Researcher: A glutamate in a loop of bacterial ribosomal protein uL24 sits amid hydrogen bonds from our antibody Fv's light chain.

The target is: MGMRIKKDDTVKVISGEYKGKIGKVLKTLPKEGKVIIEGVNFTKRHQRPTNQYREGGIIEREAPIYACKVMVVCPNCDKPTRVGHKKLESGEKVRVCKKCGEIIDKV

The starting binder is: VH: EVQLVQSGAEVKKPGESLKISCKGSGYTDEYLRIGWVRQMPGKGLEWMGVIAIGDGRTRYSPSFQGQVTISADKSISTAYLQWSSLKASDTAMYYCARYSSGDGPGEGYAAMDVWGKGTTVTVSS VL: QSVLTQPPSASGTPGQRVTISCSGSSSNIGINNVYWYQQLPGTAPKLFIYRNNNRPSGVPDRFSGSKSGTSASLAISGLRSEDEADYYCAANDSSLSAFVFGTGTKVTVL

This is the structural model for those sequences.
């Protein structure tokens, strides 16, 4: 079963430490069942000096959280929702909002 | 119960700026979404875009992207439609409408179920 | 470049059945729900049909919606003089990422 969360989705965290936060998915990690969400779950990372960023230092970056802790926010009804799937005539599968019934993906 | 109160009619000249408003009353749903619809005299309905009041996220019709600005003030449940430089072709009736906020499974839908009475905008030299 | 096309007019006598078509495409009606709006003269539009064939509270059951393929239809059975209005279909278009109204149909009661 593939992940129901895609890069660039707006998602809402529905459980755990970050419950209630809303952000854009920056990256999905399908094999781990995790996602990276803009503005959520910052951890400190040591930035090594580089030619372009010579001083380095401690920076904060979003770390992964489990995909099961988030729901997609439907762009059409603006609510956290479970997603279904519909197969187009082209054979491509697209996501359907289970609250409003509209297609979530661009085609 | 739920009402959308739109600002009054406007008479403007080409090149002037304008900001019209749509205030929701009778509710404070965090998922309130307000759409804007243009109707030129004697013509049909044109969807312009939508804003989620709670976080300010917008989506525009391709025909209106870059032509108008949709914004909101969450603290007073008000959405705005704004032009930086009006044209005579902006003469129209402008409606705001609330998208359904249904609370049960399958009750939400992508349709505007409560409408304001409209704001007439006239742009002439 | 109208995305949803409707006949400009339709007419009938009281009691007749009037049907309004709405022609779209695979990126809108073909995969998304259809909505219908009534606009009485001089007033704001009113939602009459949502998600293809459902009526909001207060809309008479003589109004019905359907869709097949990339087309949709609004039927008015038992036409009444108060049904004289403009009717618009509407749907999301998933290629444009936009909601779209049809061209509108003026229904006249003879």
């Amino acid at each position: 079963m593939g992940m129901r969360i895609k890069k660039d989705d707006t998602v809402k965290v529905i459980s755990g430490e970050y419950k209630g936060k809303i952000g854009k998915v920056l990256k999905t990690l399908p094999k781990e069942g995790k996602v990276i969400i803009e503005g959520v779950n910052f951890t400190k990372r040591h930035q090594r000096p580089t030619n372009q960023y010579r001083e380095g230092g401690i920076i904060e970056r979003e770390a992964p959280i489990y995909a099961c802790k988030v729901m997609v926010v439907c762009p059409n009804c603006d609510k956290p929702t479970r997603v279904g799937h519909k197969k187009l005539e082209s054979g491509e599968k697209v996501r359907v909002c289970k609250k409003c019934g509209e297609i979530i993906d661009k085609v | 119960e739920v009402q959308l109160v739109q600002s009054g009619a406007e008479v403007k000249k080409p090149g002037e700026s304008l900001k019209i408003s749509c205030k929701g009353s009778g509710y404070t749903d965090e998922y309130l979404r307000i759409g804007w619809v243009r109707q030129m005299p004697g013509k049909g309905l044109e969807w312009m875009g939508v804003i989620a009041i709670g976080d300010g996220r917008t989506r525009y019709s391709p025909s209106f992207q870059g032509q108008v600005t949709i914004s909101a003030d969450k603290s007073i449940s008000t959405a705005y439609l704004q032009w930086s430089s009006l044209k005579a072709s902006d003469t129209a009736m402008y409606y705001c409408a609330r998208y359904s906020s249904g609370d049960g499974p399958g009750e939400g839908y992508a349709a505007m179920d409560v409408w304001g009475k409209g704001t007439t905008v006239t742009v002439s030299s | 470049q109208s995305v949803l096309t409707q006949p400009p007019s339709a007419s009938g006598t009281p009691g007749q059945r009037v049907t309004i078509s709405c022609s779209g495409s695979s990126s809108n009606i073909g995969i998304n729900n259809v909505y219908w709006y009534q606009q009485l003269p001089g007033t704001a539009p009113k939602l009459f049909i949502y998600r293809n064939n459902n009526r909001p509270s207060g809309v008479p059951d003589r109004f019905s919606g359907s869709k097949s393929g990339t087309s949709a239809s609004l039927a008015i059975s038992g036409l009444r003089s108060e049904d004289e209005a403009d009717y618009y279909c509407a749907a999301n278009d998933s290629s444009l990422s936009a909601f779209v109204f049809g061209t509108g149909t003026k229904v006249t009661v003879l």

How do they meet?

Modeller: All structures and outcomes here are computed, with nothing measured in an assay. Binder residues are marked HC or LC for heavy or light chain, numbered sequentially along each; unmarked residues are the target's. That glutamate, E102, bonds to LC N33, LC Y35 and LC N92. Nearby, LC I31 rests against L88, I103 and V107, while HC R57 forms a salt bridge with D78.

Researcher: What happens with HC G108V + LC R51I + LC N92K?

Modeller: This mutant is predicted to impair binding severely. HC G108 and LC R51 only graze K99 and C100 beforehand, while LC N92, in CDR-L3, bonds to E102. Lysine might seem a natural partner for glutamate, but no reliable bound structure emerges, so the cause stays open.

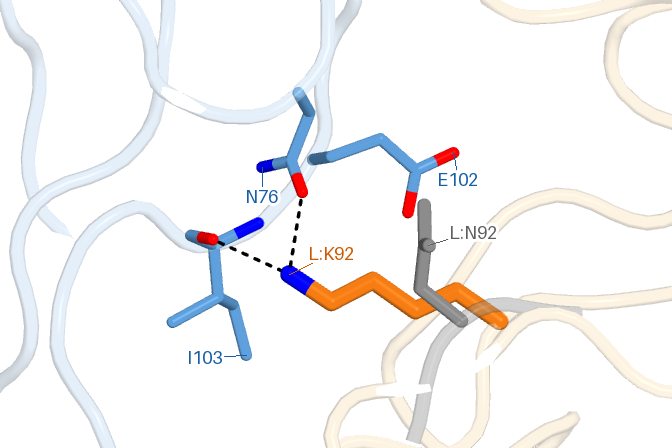
LC N92K beside N76, E102 and I103, with the old side chain gray, the new one orange and target residues blue. Throughout, dashed lines are the polar contacts of just the one model drawn; some don't hold up in repeat predictions, and the text doesn't count them.

Researcher: And LC S94N + LC S95I, further along CDR-L3?

Modeller: The pair is predicted to impair binding. LC S94 lies against V107 and bonds to it backbone to backbone; asparagine bonds instead to the backbone of I103 and D105. Position 95 stays peripheral. LC N32 also loses its packing against I103, so the new bonds may not repay the disturbed fit.

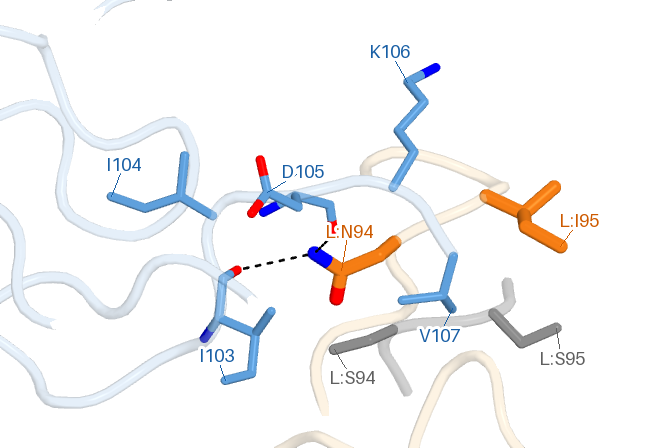
LC S94N + LC S95I near I103, D105, K106 and V107.

Researcher: What about LC I31L alone?

Modeller: It is predicted to improve binding and becomes the running best. This CDR-L1 residue keeps its backbone bond to K86 and its contacts with L88, I103 and V107. Leucine, branching further from the backbone, may fit that hydrophobic patch better. Elsewhere, HC R59 gains a bond to N76 and LC S94 reaches I103, though LC N33 loses its bond to G101.

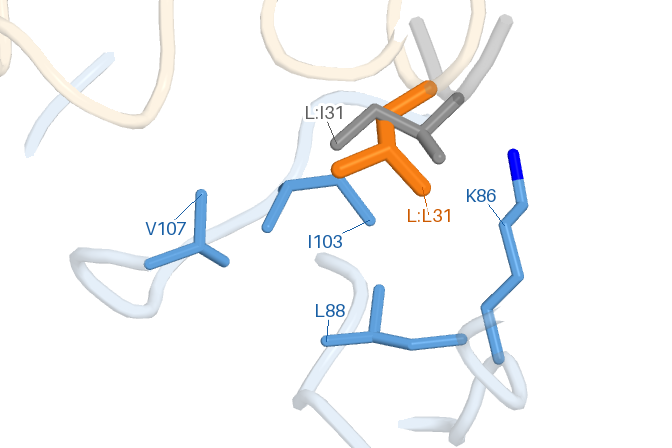
LC I31L among K86, L88, I103 and V107.

Researcher: Building on that, how does HC R33S + HC R57F fare?

Modeller: It is predicted to impair binding heavily. Beforehand, HC R33 in CDR-H1 bonds to the N76 backbone and covers C77 and D78, while HC R57 in CDR-H2 touches T10 and pairs with D78. The mutant has no dependable placement. Removing both positive charges beside an aspartate is a plausible cause, but the edits cannot be separated.

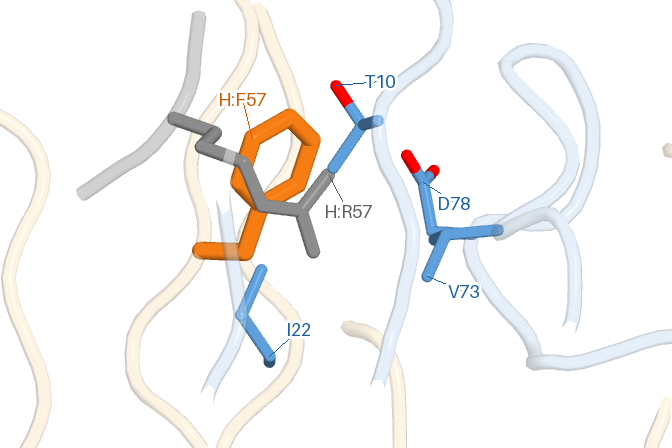
HC R57F with T10, I22, V73 and D78.

Researcher: Next, LC N54E + LC N92R?

Modeller: Here the predicted impairment is large, and the bound arrangement is again uncertain. LC N54, in CDR-L2, has no stable contact to lose. Suspicion therefore falls on replacing LC N92, a partner of E102, with a long cation, though the added glutamate could matter too.

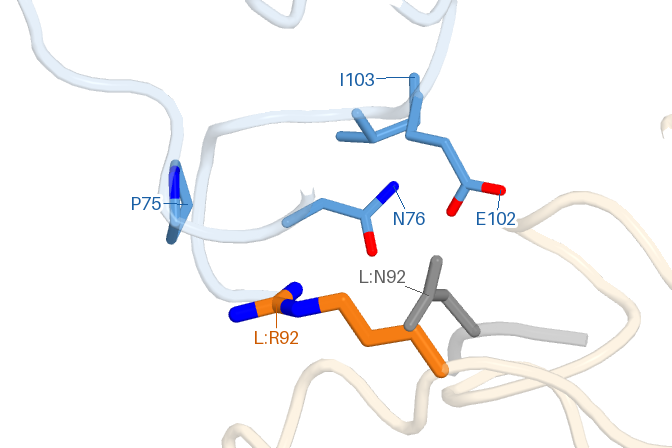
LC N92R near P75, N76, E102 and I103.

Researcher: What does HC Y31S + HC R57K do?

Modeller: It is predicted to impair binding. The CDR-H1 tyrosine lies across D78, K79 and P80, whereas serine makes no lasting contact. Lysine bonds to T10 but drops the D78 salt bridge, suggesting that charge alone cannot replace arginine's reach and shape. HC E30 also loses its salt bridge with K12.

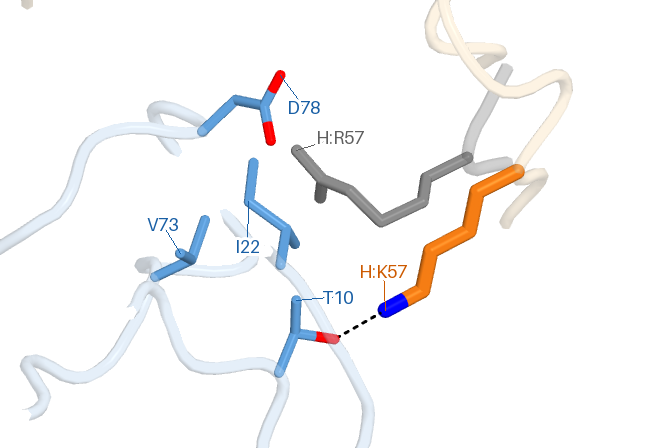
HC R57K alongside T10, I22, V73 and D78.

Researcher: How about HC R33L + HC P105D?

Modeller: This mutant is predicted to improve binding and takes over as the running best. Leucine gives up the N76 backbone bond but still covers C77 and D78, so a nonpolar side chain seems sufficient there. In CDR-H3, aspartate brushes K99 where proline had no regular partner. HC G108 and LC R51 gain bonds to the backbone of K99 and C100 respectively, while HC S101 loses one to K79. Removing proline may let the loop resettle, but either edit could be responsible.

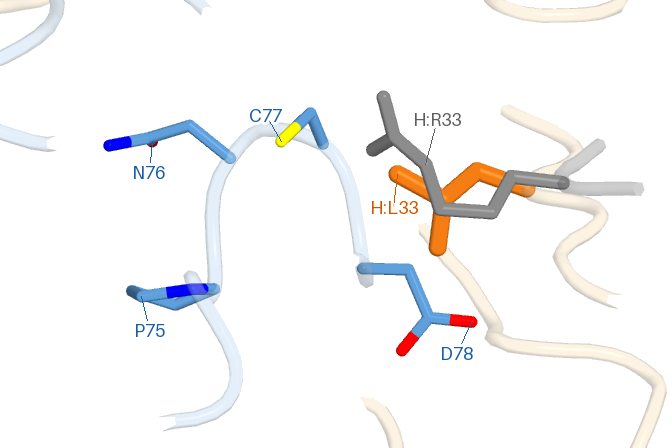
HC R33L next to P75, N76, C77 and D78.

Researcher: And HC D55E + HC G102A + LC N92H?

Modeller: Predicted binding is about unchanged, so these edits are not kept. The longer glutamate in CDR-H2 settles against I22, and alanine gains a backbone bond to K79 that glycine lacks. Histidine trades the E102 hydrogen bond for one to N76 while still touching E102. Added contacts need not bring a net gain.

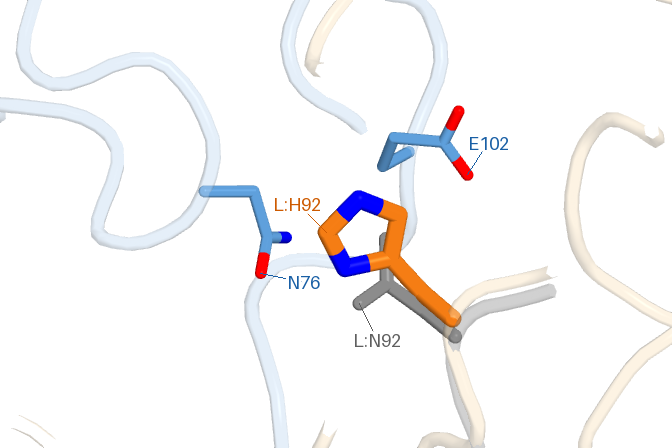
LC N92H with N76 and E102.

Researcher: What comes of HC A52S + HC G108D + LC N92R?

Modeller: The combination is predicted to impair binding sharply. Serine turns a glancing contact with D78 into a hydrogen bond, and aspartate swaps glycine's K99 backbone bond for a salt bridge with K79. Arginine, however, leaves E102 for N76, and HC D55 ends up near the like-charged D78. Every mutant with lysine or arginine at LC 92 has fared badly, though always with other edits present.

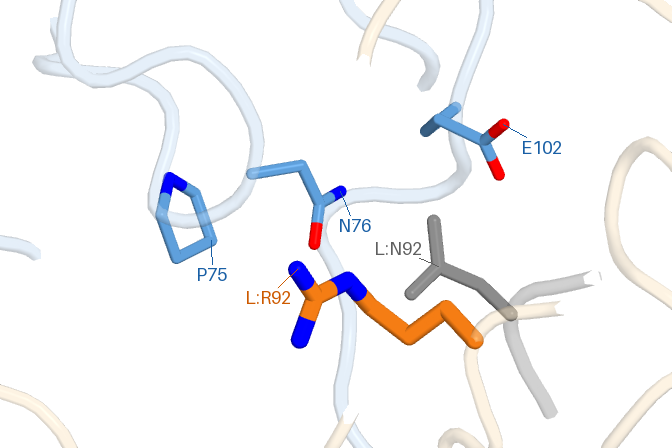
LC N92R beside P75, N76 and E102.

Researcher: What about LC N32D by itself?

Modeller: That one edit is predicted to impair binding greatly. Like asparagine, aspartate touches I103 and bonds to its backbone, but it puts a negative charge in CDR-L1 right beside E102. Repulsion probably unsettles the region: LC N33 and LC R51 lose their bonds to C100, and LC S94 its bond to V107.

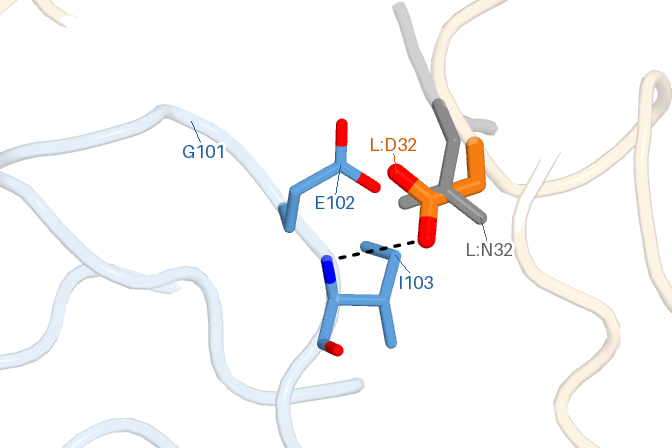
LC N32D against G101, E102 and I103.

Researcher: How does HC Y31H + HC G102A + LC S27V compare?

Modeller: It is predicted to improve binding, making it the running best. Histidine abandons tyrosine's contacts with K12, K79 and P80, so those appear dispensable. Alanine only skims K99. Valine in CDR-L1 nestles against V107, which serine scarcely reaches and LC L31 now releases. HC R57, HC R59 and HC D103 gain packing against I22, P75 and K79 respectively. Better nonpolar contact may explain the gain, but no edit earns sole credit.

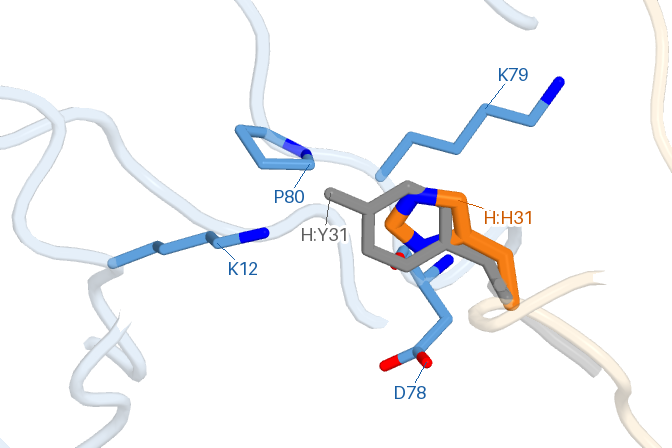
HC Y31H near K12, D78, K79 and P80.

Researcher: And HC D103E, in CDR-H3?

Modeller: It leaves predicted binding essentially level, and the aspartate stays. Both acids lie against K79 and K99 and form a salt bridge with K79. Glutamate also bridges to K99, but HC D105 loses its packing and backbone bond with K98, perhaps cancelling the benefit.

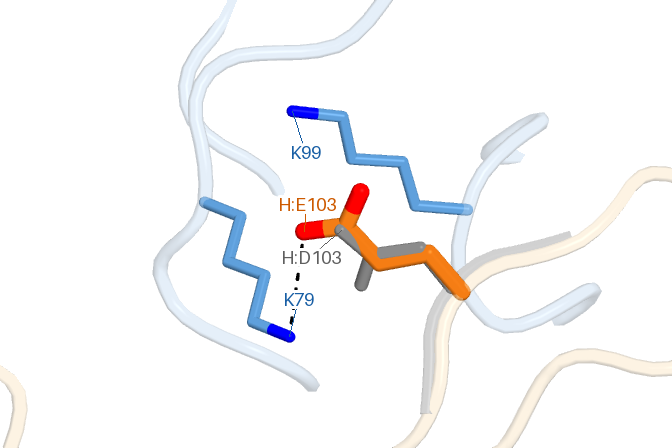
HC D103E with K79 and K99.

Researcher: What about HC D103S + LC S94K?

Modeller: Together they are predicted to impair binding by a wide margin. Serine forfeits the K79 salt bridge and hardly reaches K79 or K99. The new lysine lies along K106 and V107, exchanging the V107 backbone bond for one to D105. Both losses could matter, and the other mutant that gives up this V107 bond by replacing LC S94 also falls behind.

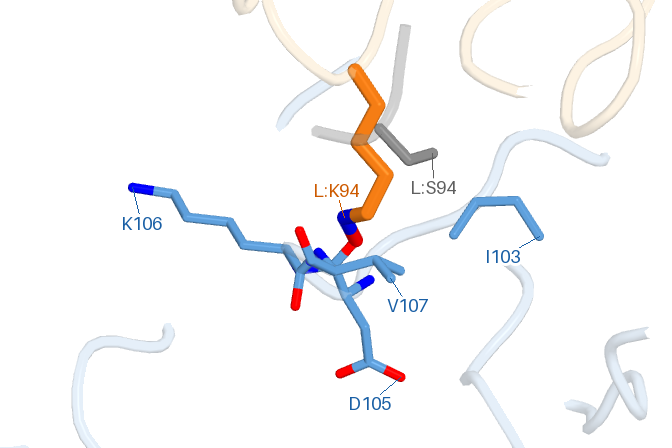
LC S94K beside I103, D105, K106 and V107.

Researcher: And HC G104W + LC N32K?

Modeller: A steep impairment is predicted. Glycine in CDR-H3 bonds to K99 backbone to backbone; tryptophan loses that bond and only grazes K98 and K99, perhaps too bulky for such a close approach. Lysine retains the I103 backbone bond and adds one to N76, but no longer lies against I103 or forms any salt bridge with E102. Either edit could be at fault.

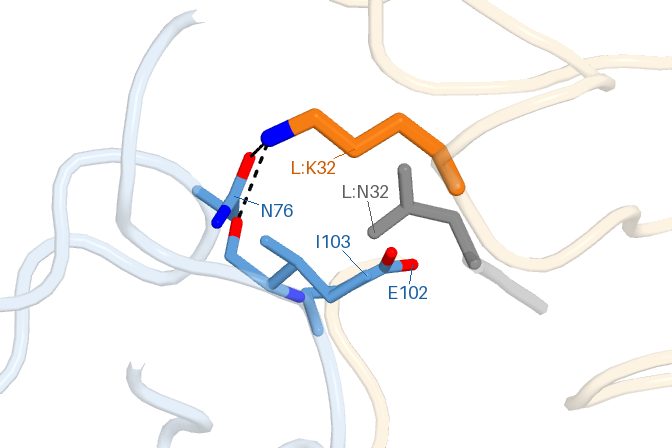
LC N32K near N76, E102 and I103.

Researcher: Which design comes out best overall?

Modeller: The one carrying HC Y31H + HC R33L + HC G102A + HC P105D + LC S27V + LC I31L. It is predicted to improve binding greatly over the start, with a confidently modelled interface.

Its sequence is: VH: EVQLVQSGAEVKKPGESLKISCKGSGYTDEHLLIGWVRQMPGKGLEWMGVIAIGDGRTRYSPSFQGQVTISADKSISTAYLQWSSLKASDTAMYYCARYSSADGDGEGYAAMDVWGKGTTVTVSS VL: QSVLTQPPSASGTPGQRVTISCSGSSVNIGLNNVYWYQQLPGTAPKLFIYRNNNRPSGVPDRFSGSKSGTSASLAISGLRSEDEADYYCAANDSSLSAFVFGTGTKVTVL

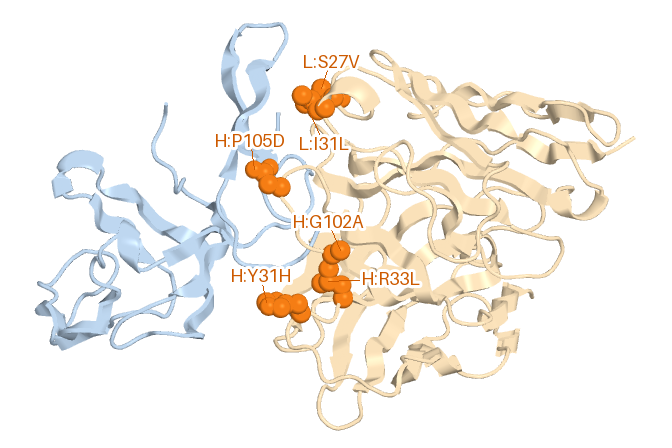
The final complex, with the target pale blue, the binder pale orange and side chains differing from the start as orange spheres.

Researcher: So what does this target want from a binder?

Modeller: The predictions favor neutral hydrogen-bonding side chains around E102, at LC N33, LC Y35 and LC N92, with LC N32 holding I103. They favor nonpolar cover from LC L31 on L88 and I103, LC V27 on V107, and HC L33 on C77 and D78. Charge suits particular pairings: arginine at HC 57 for D78, and either acid at HC 103 for K79. Small residues at HC G104 and LC S94 preserve backbone bonds to K99 and V107, while HC D105 holds K98.

The clearest thing to avoid is aspartate at LC 32, beside E102. Less certainly, since those edits come in combination, the predictions disfavor long cations at LC 32 and LC 92, larger side chains at HC 104 and LC 94, and losing the salt bridges to D78 and K79.